The target was the Pcc1-like subunit of the KEOPS complex from Methanococcales.

Target sequence: MNSFELKISFDSEEEAEIIYKAILLEHKSSQIRSSATMEIHKNIITINVKAEDLSILKASIYSYLRWIGVAKNTYEICKS

Starting minibinder sequence: MSSSSSELLPKLIRLMKKLPPKKEQSEIIIRILKELAEEEEEEEEDEFKFSPSEVIIVLRVLLRITKGEDKEVVKEFLEKFEKEQQ

Structure prediction before any mutation:
């Protein structure tokens, strides 16, 4: 069993909440070949992914990073 | 000074009012976001396609940060775009 934890600290609780809610549906619908939890506490989002093989694990992590990156970039562009 | 930056969100909302919420619109939104992010003007990135999921994520961020009429425009665009994906 392969696992990885991704912990991301944002500049504010507002930013973290907006990003969390923006990617929540994608998170829930991605639980087919991998198992992941995504939690938010204040300004921190914590994602834990488990998968049967490393290739699936890497793909899952890249998806979360891409989703979060798109959301964060949008937030920063529009709020600056 | 970032006076042009203070007008970026209203400009994006106006463009969304003019554009049908279809799959192809993800490329336009991505181009606008890159322009707003002050990317290097001489660098060419012709292959900047966003997946439908990424477009939806952009729109959901916009939905939460906009107010009033602008929020309703974003909401309508998001709803139509999601229907086009099914």
């Amino acid at each position: 069993m392969n696992s990885f934890e991704l912990k991301i600290s944002f500049d504010s609780e507002e930013e973290a909440e907006i990003i969390y809610k923006a990617i929540l549906l994608e998170h829930k619908s991605s639980q087919i070949r991998s198992s992941a939890t995504m939690e938010i506490h204040k300004n921190i989002i914590t994602i834990n992914v488990k998968a049967e093989d490393l290739s699936i694990l890497k793909a899952s992590i890249y998806s979360y990073l891409r989703w979060i990156g798109v959301a964060k970039n949008t937030y920063e562009i529009c709020k600056s | 000074m970032s006076s042009s930056s203070s007008e970026l969100l209203p400009k994006l909302i106006r463009l969304m009012k003019k554009l049908p919420p279809k799959k192809e619109q993800s490329e336009i939104i991505i181009r606008i976001l890159k322009e707003l992010a002050e990317e290097e003007e001489e660098e060419e990135e012709d292959e900047f396609k966003f997946s439908p999921s990424e477009v939806i994520i952009v729109l959901r961020v916009l939905l939460r940060i906009t107010k009033g009429e602008d929020k309703e425009v974003v909401k309508e665009f998001l709803e139509k775009f999601e229907k086009e994906q099914q």

Every structure and binding outcome here was predicted by computation, and none was measured.

## Candidate 1

We begin with three swaps in the binder: serine 53 to lysine, isoleucine 57 to leucine and arginine 60 to tyrosine. Following these, it was predicted to bind more weakly than the starting design, which remained our template, the best design so far.

All three sat on helix 3. Ile57 had nestled among the target's Ala22, Ile23, Glu26, Trp67 and Ala71, while Ser53 grazed that glutamate and Arg60 formed a salt bridge with it. The candidate could not be placed reliably, leaving its new contacts unknown.

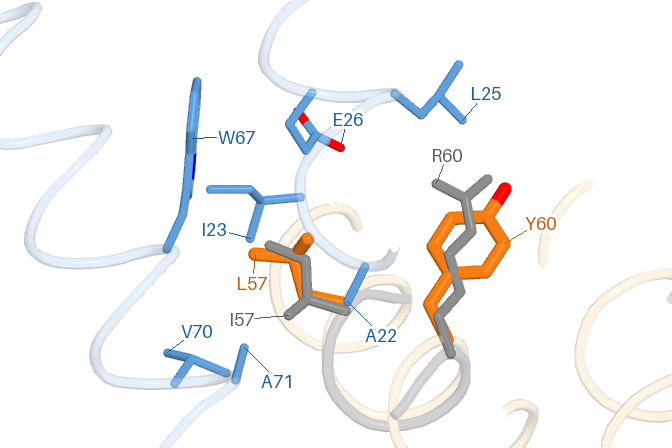
Isoleucine 57 to leucine and arginine 60 to tyrosine near target Ala22, Glu26 and Trp67, with old side chains gray, new ones orange and target residues blue. Throughout, dashed lines are the polar contacts of just the one model drawn; some don't hold up in repeat predictions, and the text doesn't count them.

## Candidate 2

Next came leucine 8 to methionine, glutamate 54 to tryptophan and isoleucine 57 to methionine. If these swaps were made, binding would be expected to suffer badly.

Binder Leu8 had no lasting target contact, but Glu54 had formed a salt bridge with target Arg66. No dependable complex emerged. Perhaps the bulky tryptophan or the longer methionine fitted poorly along helix 3.

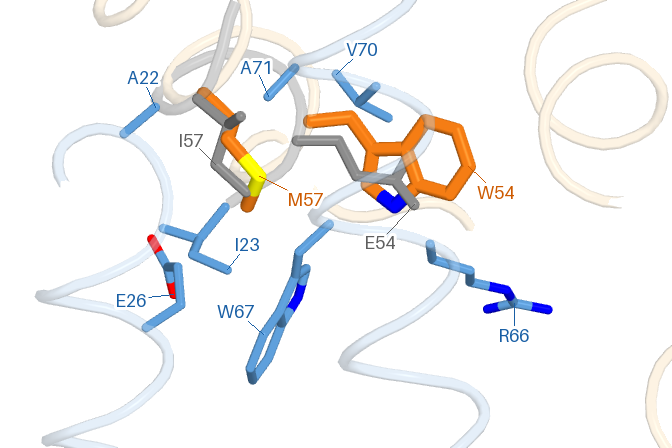
Isoleucine 57 to methionine and glutamate 54 to tryptophan near target Arg66, Trp67 and Val70.

## Candidate 3

With the template as the baseline, glutamate 54 to isoleucine and arginine 60 to glutamine raised predicted affinity, and this became the new template.

Both salt bridges, to target Arg66 and Glu26, disappeared. Ile54 rested against target Val70, and Gln60 against target Ala22. The binder shifted, its Ser53 gaining a hydrogen bond to target Glu26 as its Phe50 left Val70. A hydrophobic side chain plausibly suited that valine better, though neither swap was tested alone.

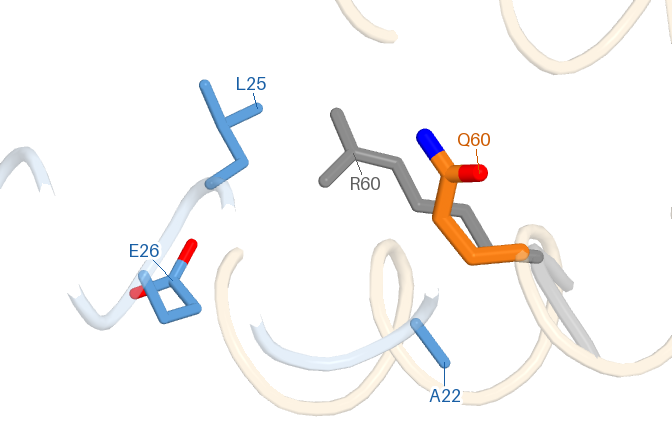
Arginine 60 to glutamine beside target Ala22, Leu25 and Glu26.

## Candidate 4

The verdict on glutamate 24 to alanine and leucine 62 to arginine was a greatly diminished predicted affinity versus the template.

Binder Glu24, on helix 2, had no regular partner, whereas Leu62 had lain against target Thr74 and Cys78. Putting a charge into that uncharged contact was the likelier problem, although there was no trustworthy complex to inspect.

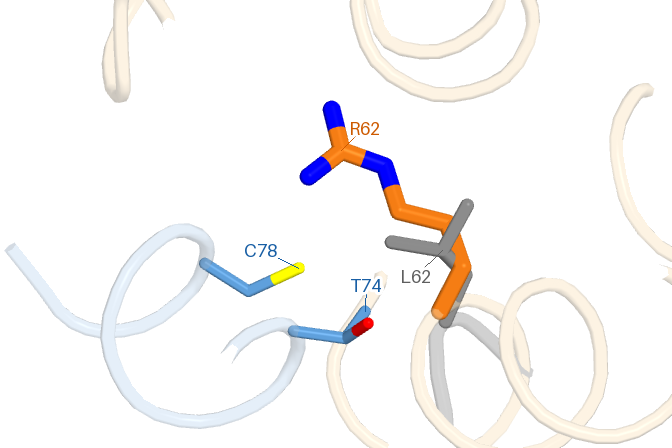
Leucine 62 to arginine beside target Thr74 and Cys78.

## Candidate 5

This candidate combined valine 58 to tyrosine, leucine 62 to tyrosine and arginine 64 to methionine. Its computed affinity, set against the template, came out far behind.

Binder Val58 and Leu62 had both faced target Thr74, and Arg64 had leaned on target Ile18 and Lys21. Two aromatic rings one helical turn apart may have crowded the interface, but their placement was unresolved.

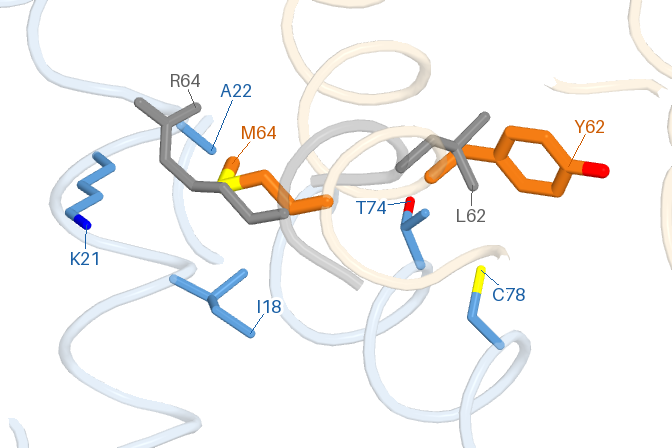
Arginine 64 to methionine and leucine 62 to tyrosine near target Ile18, Lys21 and Thr74.

## Candidate 6

Following arginine 31 to phenylalanine, valine 58 to isoleucine and valine 61 to serine, the binder was predicted to bind much more weakly.

Consider the binder's Val61, which had been surrounded by target Ile18, Ala71, Thr74 and Tyr75. A small polar serine would probably fill that largely hydrophobic site poorly. The other two positions had made little or no contact, and the candidate found no convincing binding arrangement.

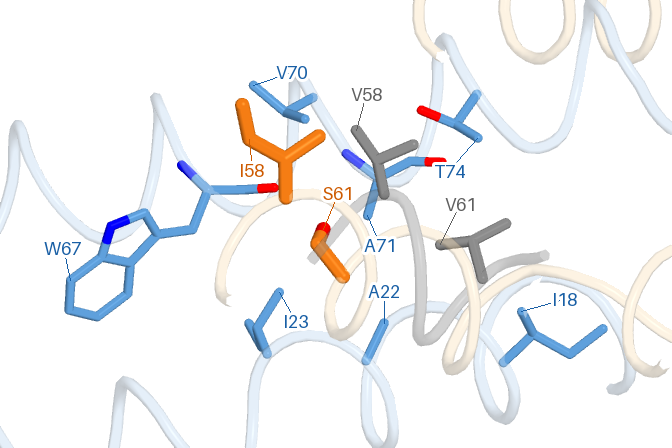
Valine 61 to serine and valine 58 to isoleucine, laid onto the template's pose near target Ile18, Ala71 and Thr74.

## Candidate 7

What about isoleucine 30 to valine with arginine 64 to glutamine? If these swaps were made, the prediction said, binding would be essentially untouched. The template stayed.

Binder position 30 remained off the interface. Gln64 preserved the contacts with target Ile18 and Lys21 and added a hydrogen bond to the backbone of that isoleucine. The positive charge therefore seemed dispensable, and the extra bond brought no evident gain.

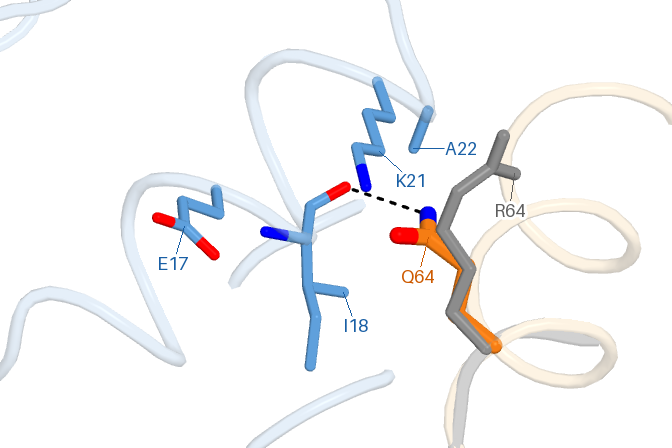
Arginine 64 to glutamine beside target Ile18 and Lys21.

## Candidate 8

Relative to the template, glutamate 24 to glutamine, leucine 33 to methionine and isoleucine 57 to phenylalanine sharply lowered predicted affinity.

Of these binder residues, only Ile57 had consistently touched the target, at Ile23, Glu26, Trp67 and Ala71. A rigid phenyl ring may have been too large for that space, though the modelled complex was too uncertain to show it.

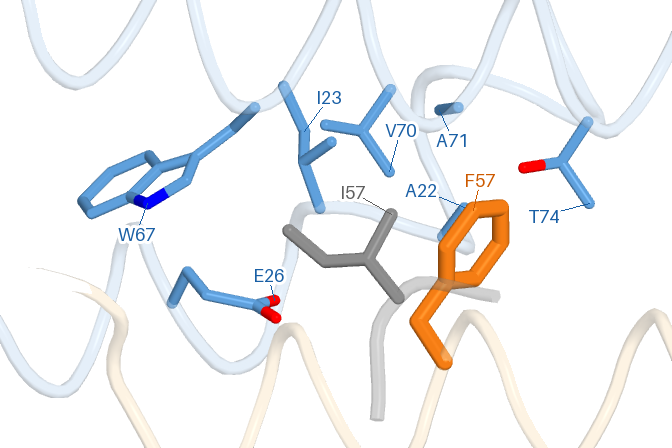
Isoleucine 57 to phenylalanine among target Ile23, Glu26, Trp67 and Ala71.

## Candidate 9

For leucine 33 to serine and valine 58 to threonine, the result was a predicted affinity far below the template's.

The contacts did not explain this. Binder position 33 still had no stable partner on the target, and Thr58 brushed target Val70 and Thr74 just as valine had. Both swaps made hydrophobic residues polar, so they may have loosened the binder's own core.

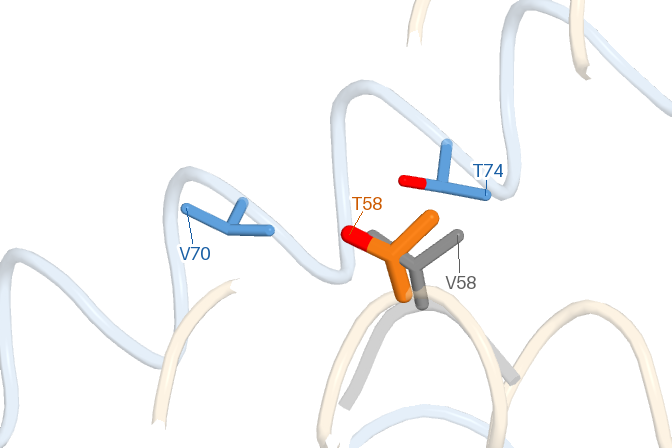
Valine 58 to threonine beside target Val70 and Thr74.

## Candidate 10

With serine 26 to alanine and isoleucine 65 to glutamine, modelled affinity finished a long way behind the template.

Binder Ser26 had not engaged the target, but Ile65, at the end of helix 3, had pressed against target Tyr75 and Cys78. A polar amide was probably a poor substitute on that nonpolar surface. No reliable placement was found.

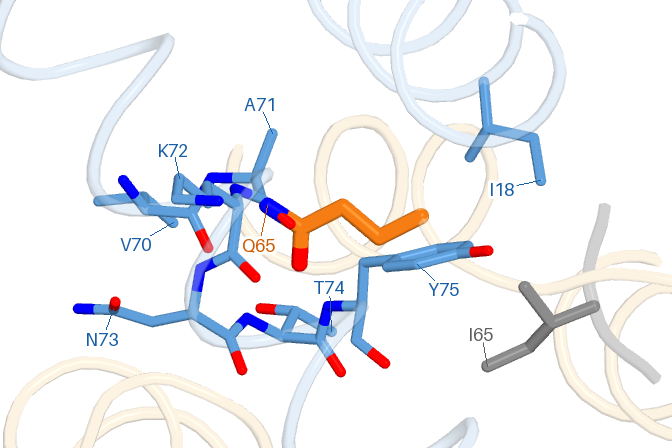
Isoleucine 65 to glutamine, laid onto the template's pose near target Ile18, Thr74 and Tyr75.

## Candidate 11

After isoleucine 54 to threonine, isoleucine 57 to phenylalanine and valine 61 to methionine, the binder was expected to hold the target far more weakly.

These positions lined one face of helix 3, where they had covered the target's Trp67, Val70, Ala71 and Tyr75. With one side chain more polar and two larger, that face may have lost its fit. The binding geometry was uncertain, and no single swap could be blamed.

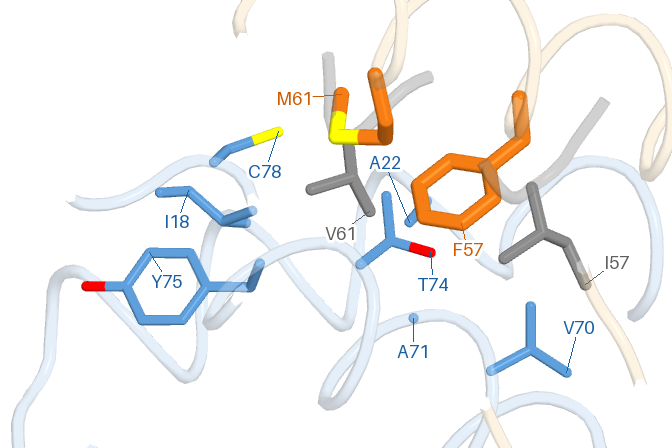
Isoleucine 57 to phenylalanine and valine 61 to methionine near target Ala71, Thr74 and Tyr75.

## Candidate 12

Now take lysine 23 to alanine, isoleucine 57 to phenylalanine and valine 58 to isoleucine. Were these made, predicted binding would be severely compromised.

Binder Lys23 had lain outside the interface and Val58 at its margin. Every candidate carrying Phe57 had now failed to settle convincingly on the target. That strengthened the suspicion of limited room beside target Trp67 and Ala71, although the ring always came with other swaps.

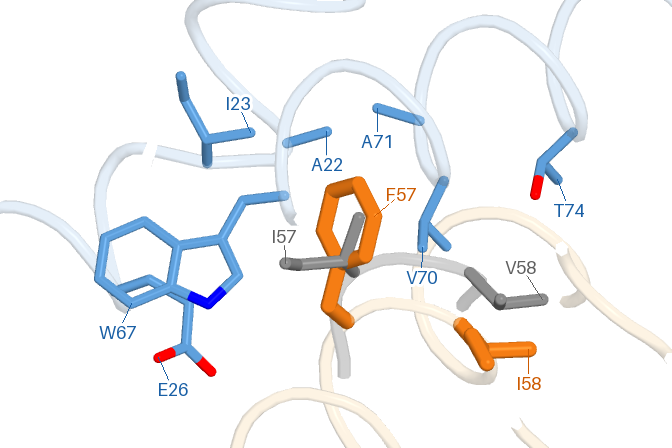
Isoleucine 57 to phenylalanine and valine 58 to isoleucine near target Trp67, Val70 and Ala71.

## Candidate 13

Taking the template as baseline, proline 21 to phenylalanine, isoleucine 57 to threonine and glutamate 82 to isoleucine greatly raised predicted affinity. All three were carried into the new template.

In a binder loop, Phe21 reached target Cys78, where proline had made no lasting contact. Thr57, branched like isoleucine but smaller, kept target Trp67 and Ala71 while releasing Ile23 and Glu26. On helix 4, position 82 still only skimmed target Leu25.

The binder also shifted. Its Gln25 and Ile28 met target Ile77, with the glutamine hydrogen bonding to the backbone, while its Ser53 lost the bond to target Glu26 and its Leu62 left target Cys78. The wider grip from the loop and helix 2 may explain the gain, but the credit belonged to the swaps jointly.

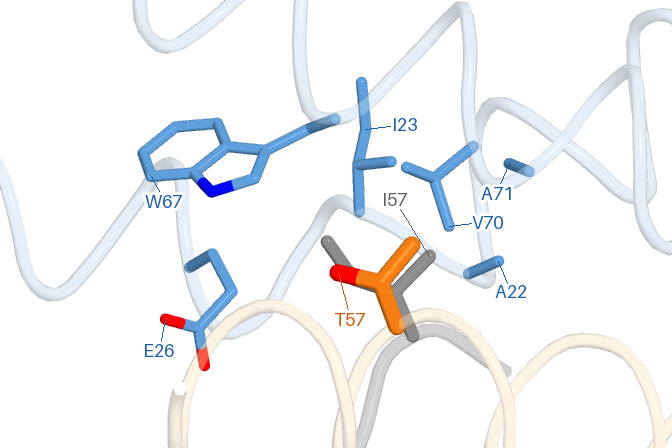
Isoleucine 57 to threonine among target Ile23, Glu26, Trp67 and Ala71.

## Candidate 14

The verdict on serine 2 to proline, isoleucine 54 to aspartate and isoleucine 65 to phenylalanine was a steep fall in computed affinity from the new template.

Binder position 2 stayed out of contact. Asp54 gained a salt bridge to target Arg66 but lost Val70, and Phe65 additionally reached target Lys79. As the binder moved, helix 2 lost contacts with target Ile77 and Thr74. The new interactions apparently did not repay those losses.

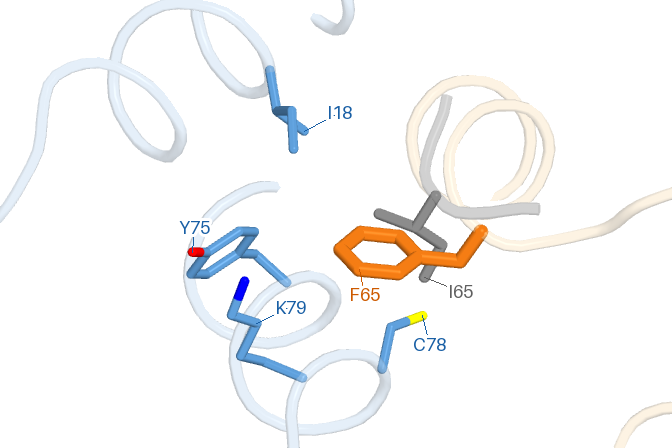
Isoleucine 65 to phenylalanine among target Ile18, Tyr75, Cys78 and Lys79.

## Candidate 15

With threonine 57 to isoleucine and glutamine 85 to arginine, predicted affinity came out about even with the template, which was kept.

Ile57 recovered target Ile23 and Glu26. That glutamate also gained a salt bridge from binder Arg85 and a hydrogen bond from Ser53, while binder Leu62 left target Thr74. Both isoleucine and threonine thus seemed acceptable at 57, suggesting that threonine alone had not driven the earlier gain.

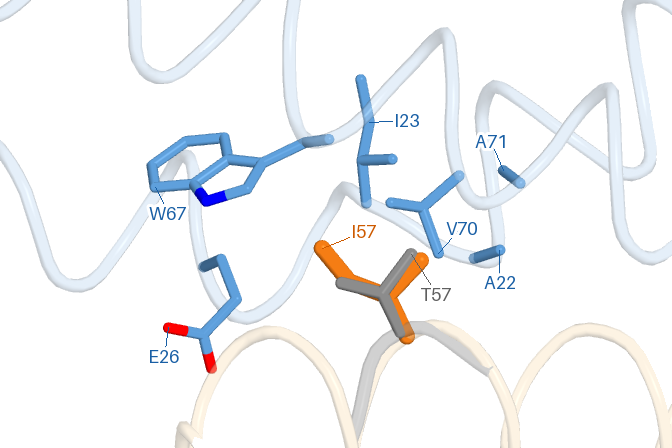
Threonine 57 to isoleucine among target Ile23, Glu26, Trp67 and Ala71.

## Candidate 16

Following arginine 64 to glutamine, isoleucine 65 to phenylalanine and threonine 66 to alanine, modelled binding was much weaker.

Gln64 again bonded to the backbone of target Ile18, Phe65 again reached target Lys79, and binder loop position 66 stayed uninvolved. Despite gains elsewhere, binder Ile29 lost target Thr74 and Cys78. Since Gln64 had been tolerated earlier, suspicion fell on the larger ring disturbing helix 2, though Ala66 could also have mattered.

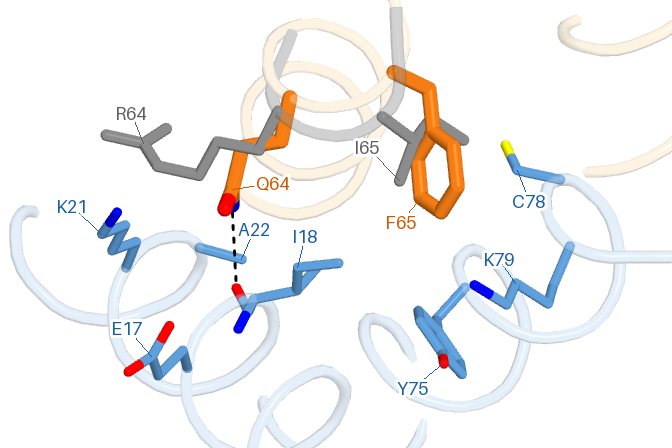
Isoleucine 65 to phenylalanine and arginine 64 to glutamine near target Ile18, Lys21 and Lys79.

## Candidate 17

If glutamate 45 to asparagine, isoleucine 54 to aspartate and glutamine 85 to arginine were introduced, binding would be expected to deteriorate greatly.

Only Ile54 had been in steady contact, with target Arg66 and Val70, and the candidate gave no credible complex. Arg85 had been tolerated before, whereas both candidates with Asp54 fared badly. A short, charged side chain probably made a poor neighbor for the target's valine.

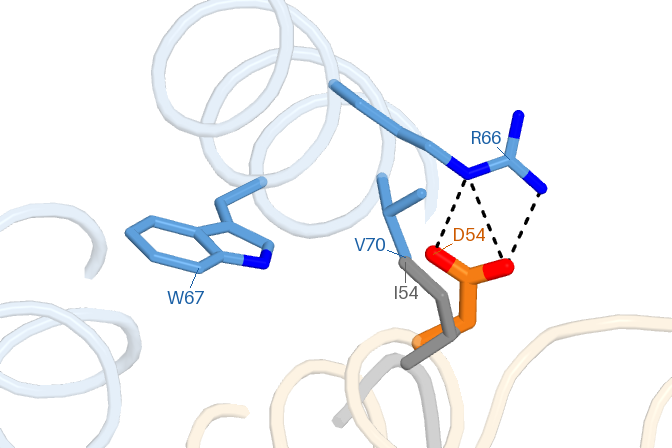
Isoleucine 54 to aspartate beside target Arg66, Trp67 and Val70.

## Candidate 18

Against the template, isoleucine 54 to tyrosine, isoleucine 56 to asparagine and glutamine 60 to tryptophan lowered predicted affinity by a wide margin.

Tyr54 added target Trp67 to its neighbors, Asn56 replaced packing against target Glu26 with a hydrogen bond, and Trp60 kept target Ala22. Meanwhile binder Ile29 lost target Cys78, and binder Arg64 approached the like charge of target Lys21. Those changes may have contributed, but the contacts did not clearly explain so large a drop.

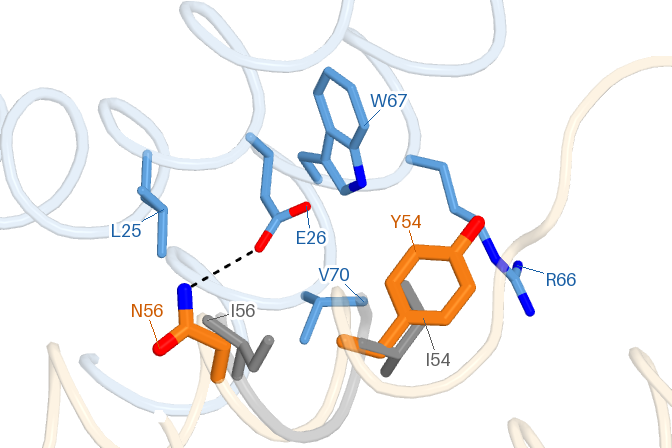
Isoleucine 54 to tyrosine and isoleucine 56 to asparagine near target Glu26, Arg66 and Trp67.

## The design and its lessons

The best design overall was candidate 13, predicted to bind far better than the start. It carried proline 21 to phenylalanine, glutamate 54 to isoleucine, isoleucine 57 to threonine, arginine 60 to glutamine and glutamate 82 to isoleucine.

Final sequence: MSSSSSELLPKLIRLMKKLPFKKEQSEIIIRILKELAEEEEEEEEDEFKFSPSIVITVLQVLLRITKGEDKEVVKEFLEKFIKEQQ

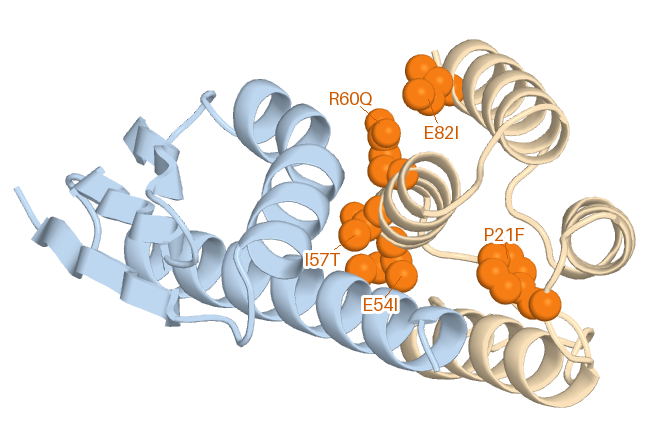
The whole final complex, with the target pale blue, the binder pale orange and side chains that differ from the start as orange spheres.

So what did this target want? The predictions favored compact, mostly hydrophobic side chains along binder helix 3: isoleucine at 54 against target Val70, threonine or isoleucine at 57 against target Trp67 and Ala71, and Val61, Leu62 and Ile65 across the target's Thr74, Tyr75 and Cys78. At the edge, they accepted glutamine at 60 and arginine or glutamine at 64. They also favored a second grip, from binder Phe21, Gln25, Ile28 and Ile29, around target Ile77 and Cys78.

The swaps came in groups, so the warnings remain inferences. The predictions disfavored aromatic rings at binder positions 54, 57, 58, 60, 62 and 65, aspartate at 54, and polar or charged replacements at 33, 58, 61, 62 and 65. Added salt bridges and hydrogen bonds were no guarantee of progress, and the favored designs kept a close nonpolar fit along helix 3.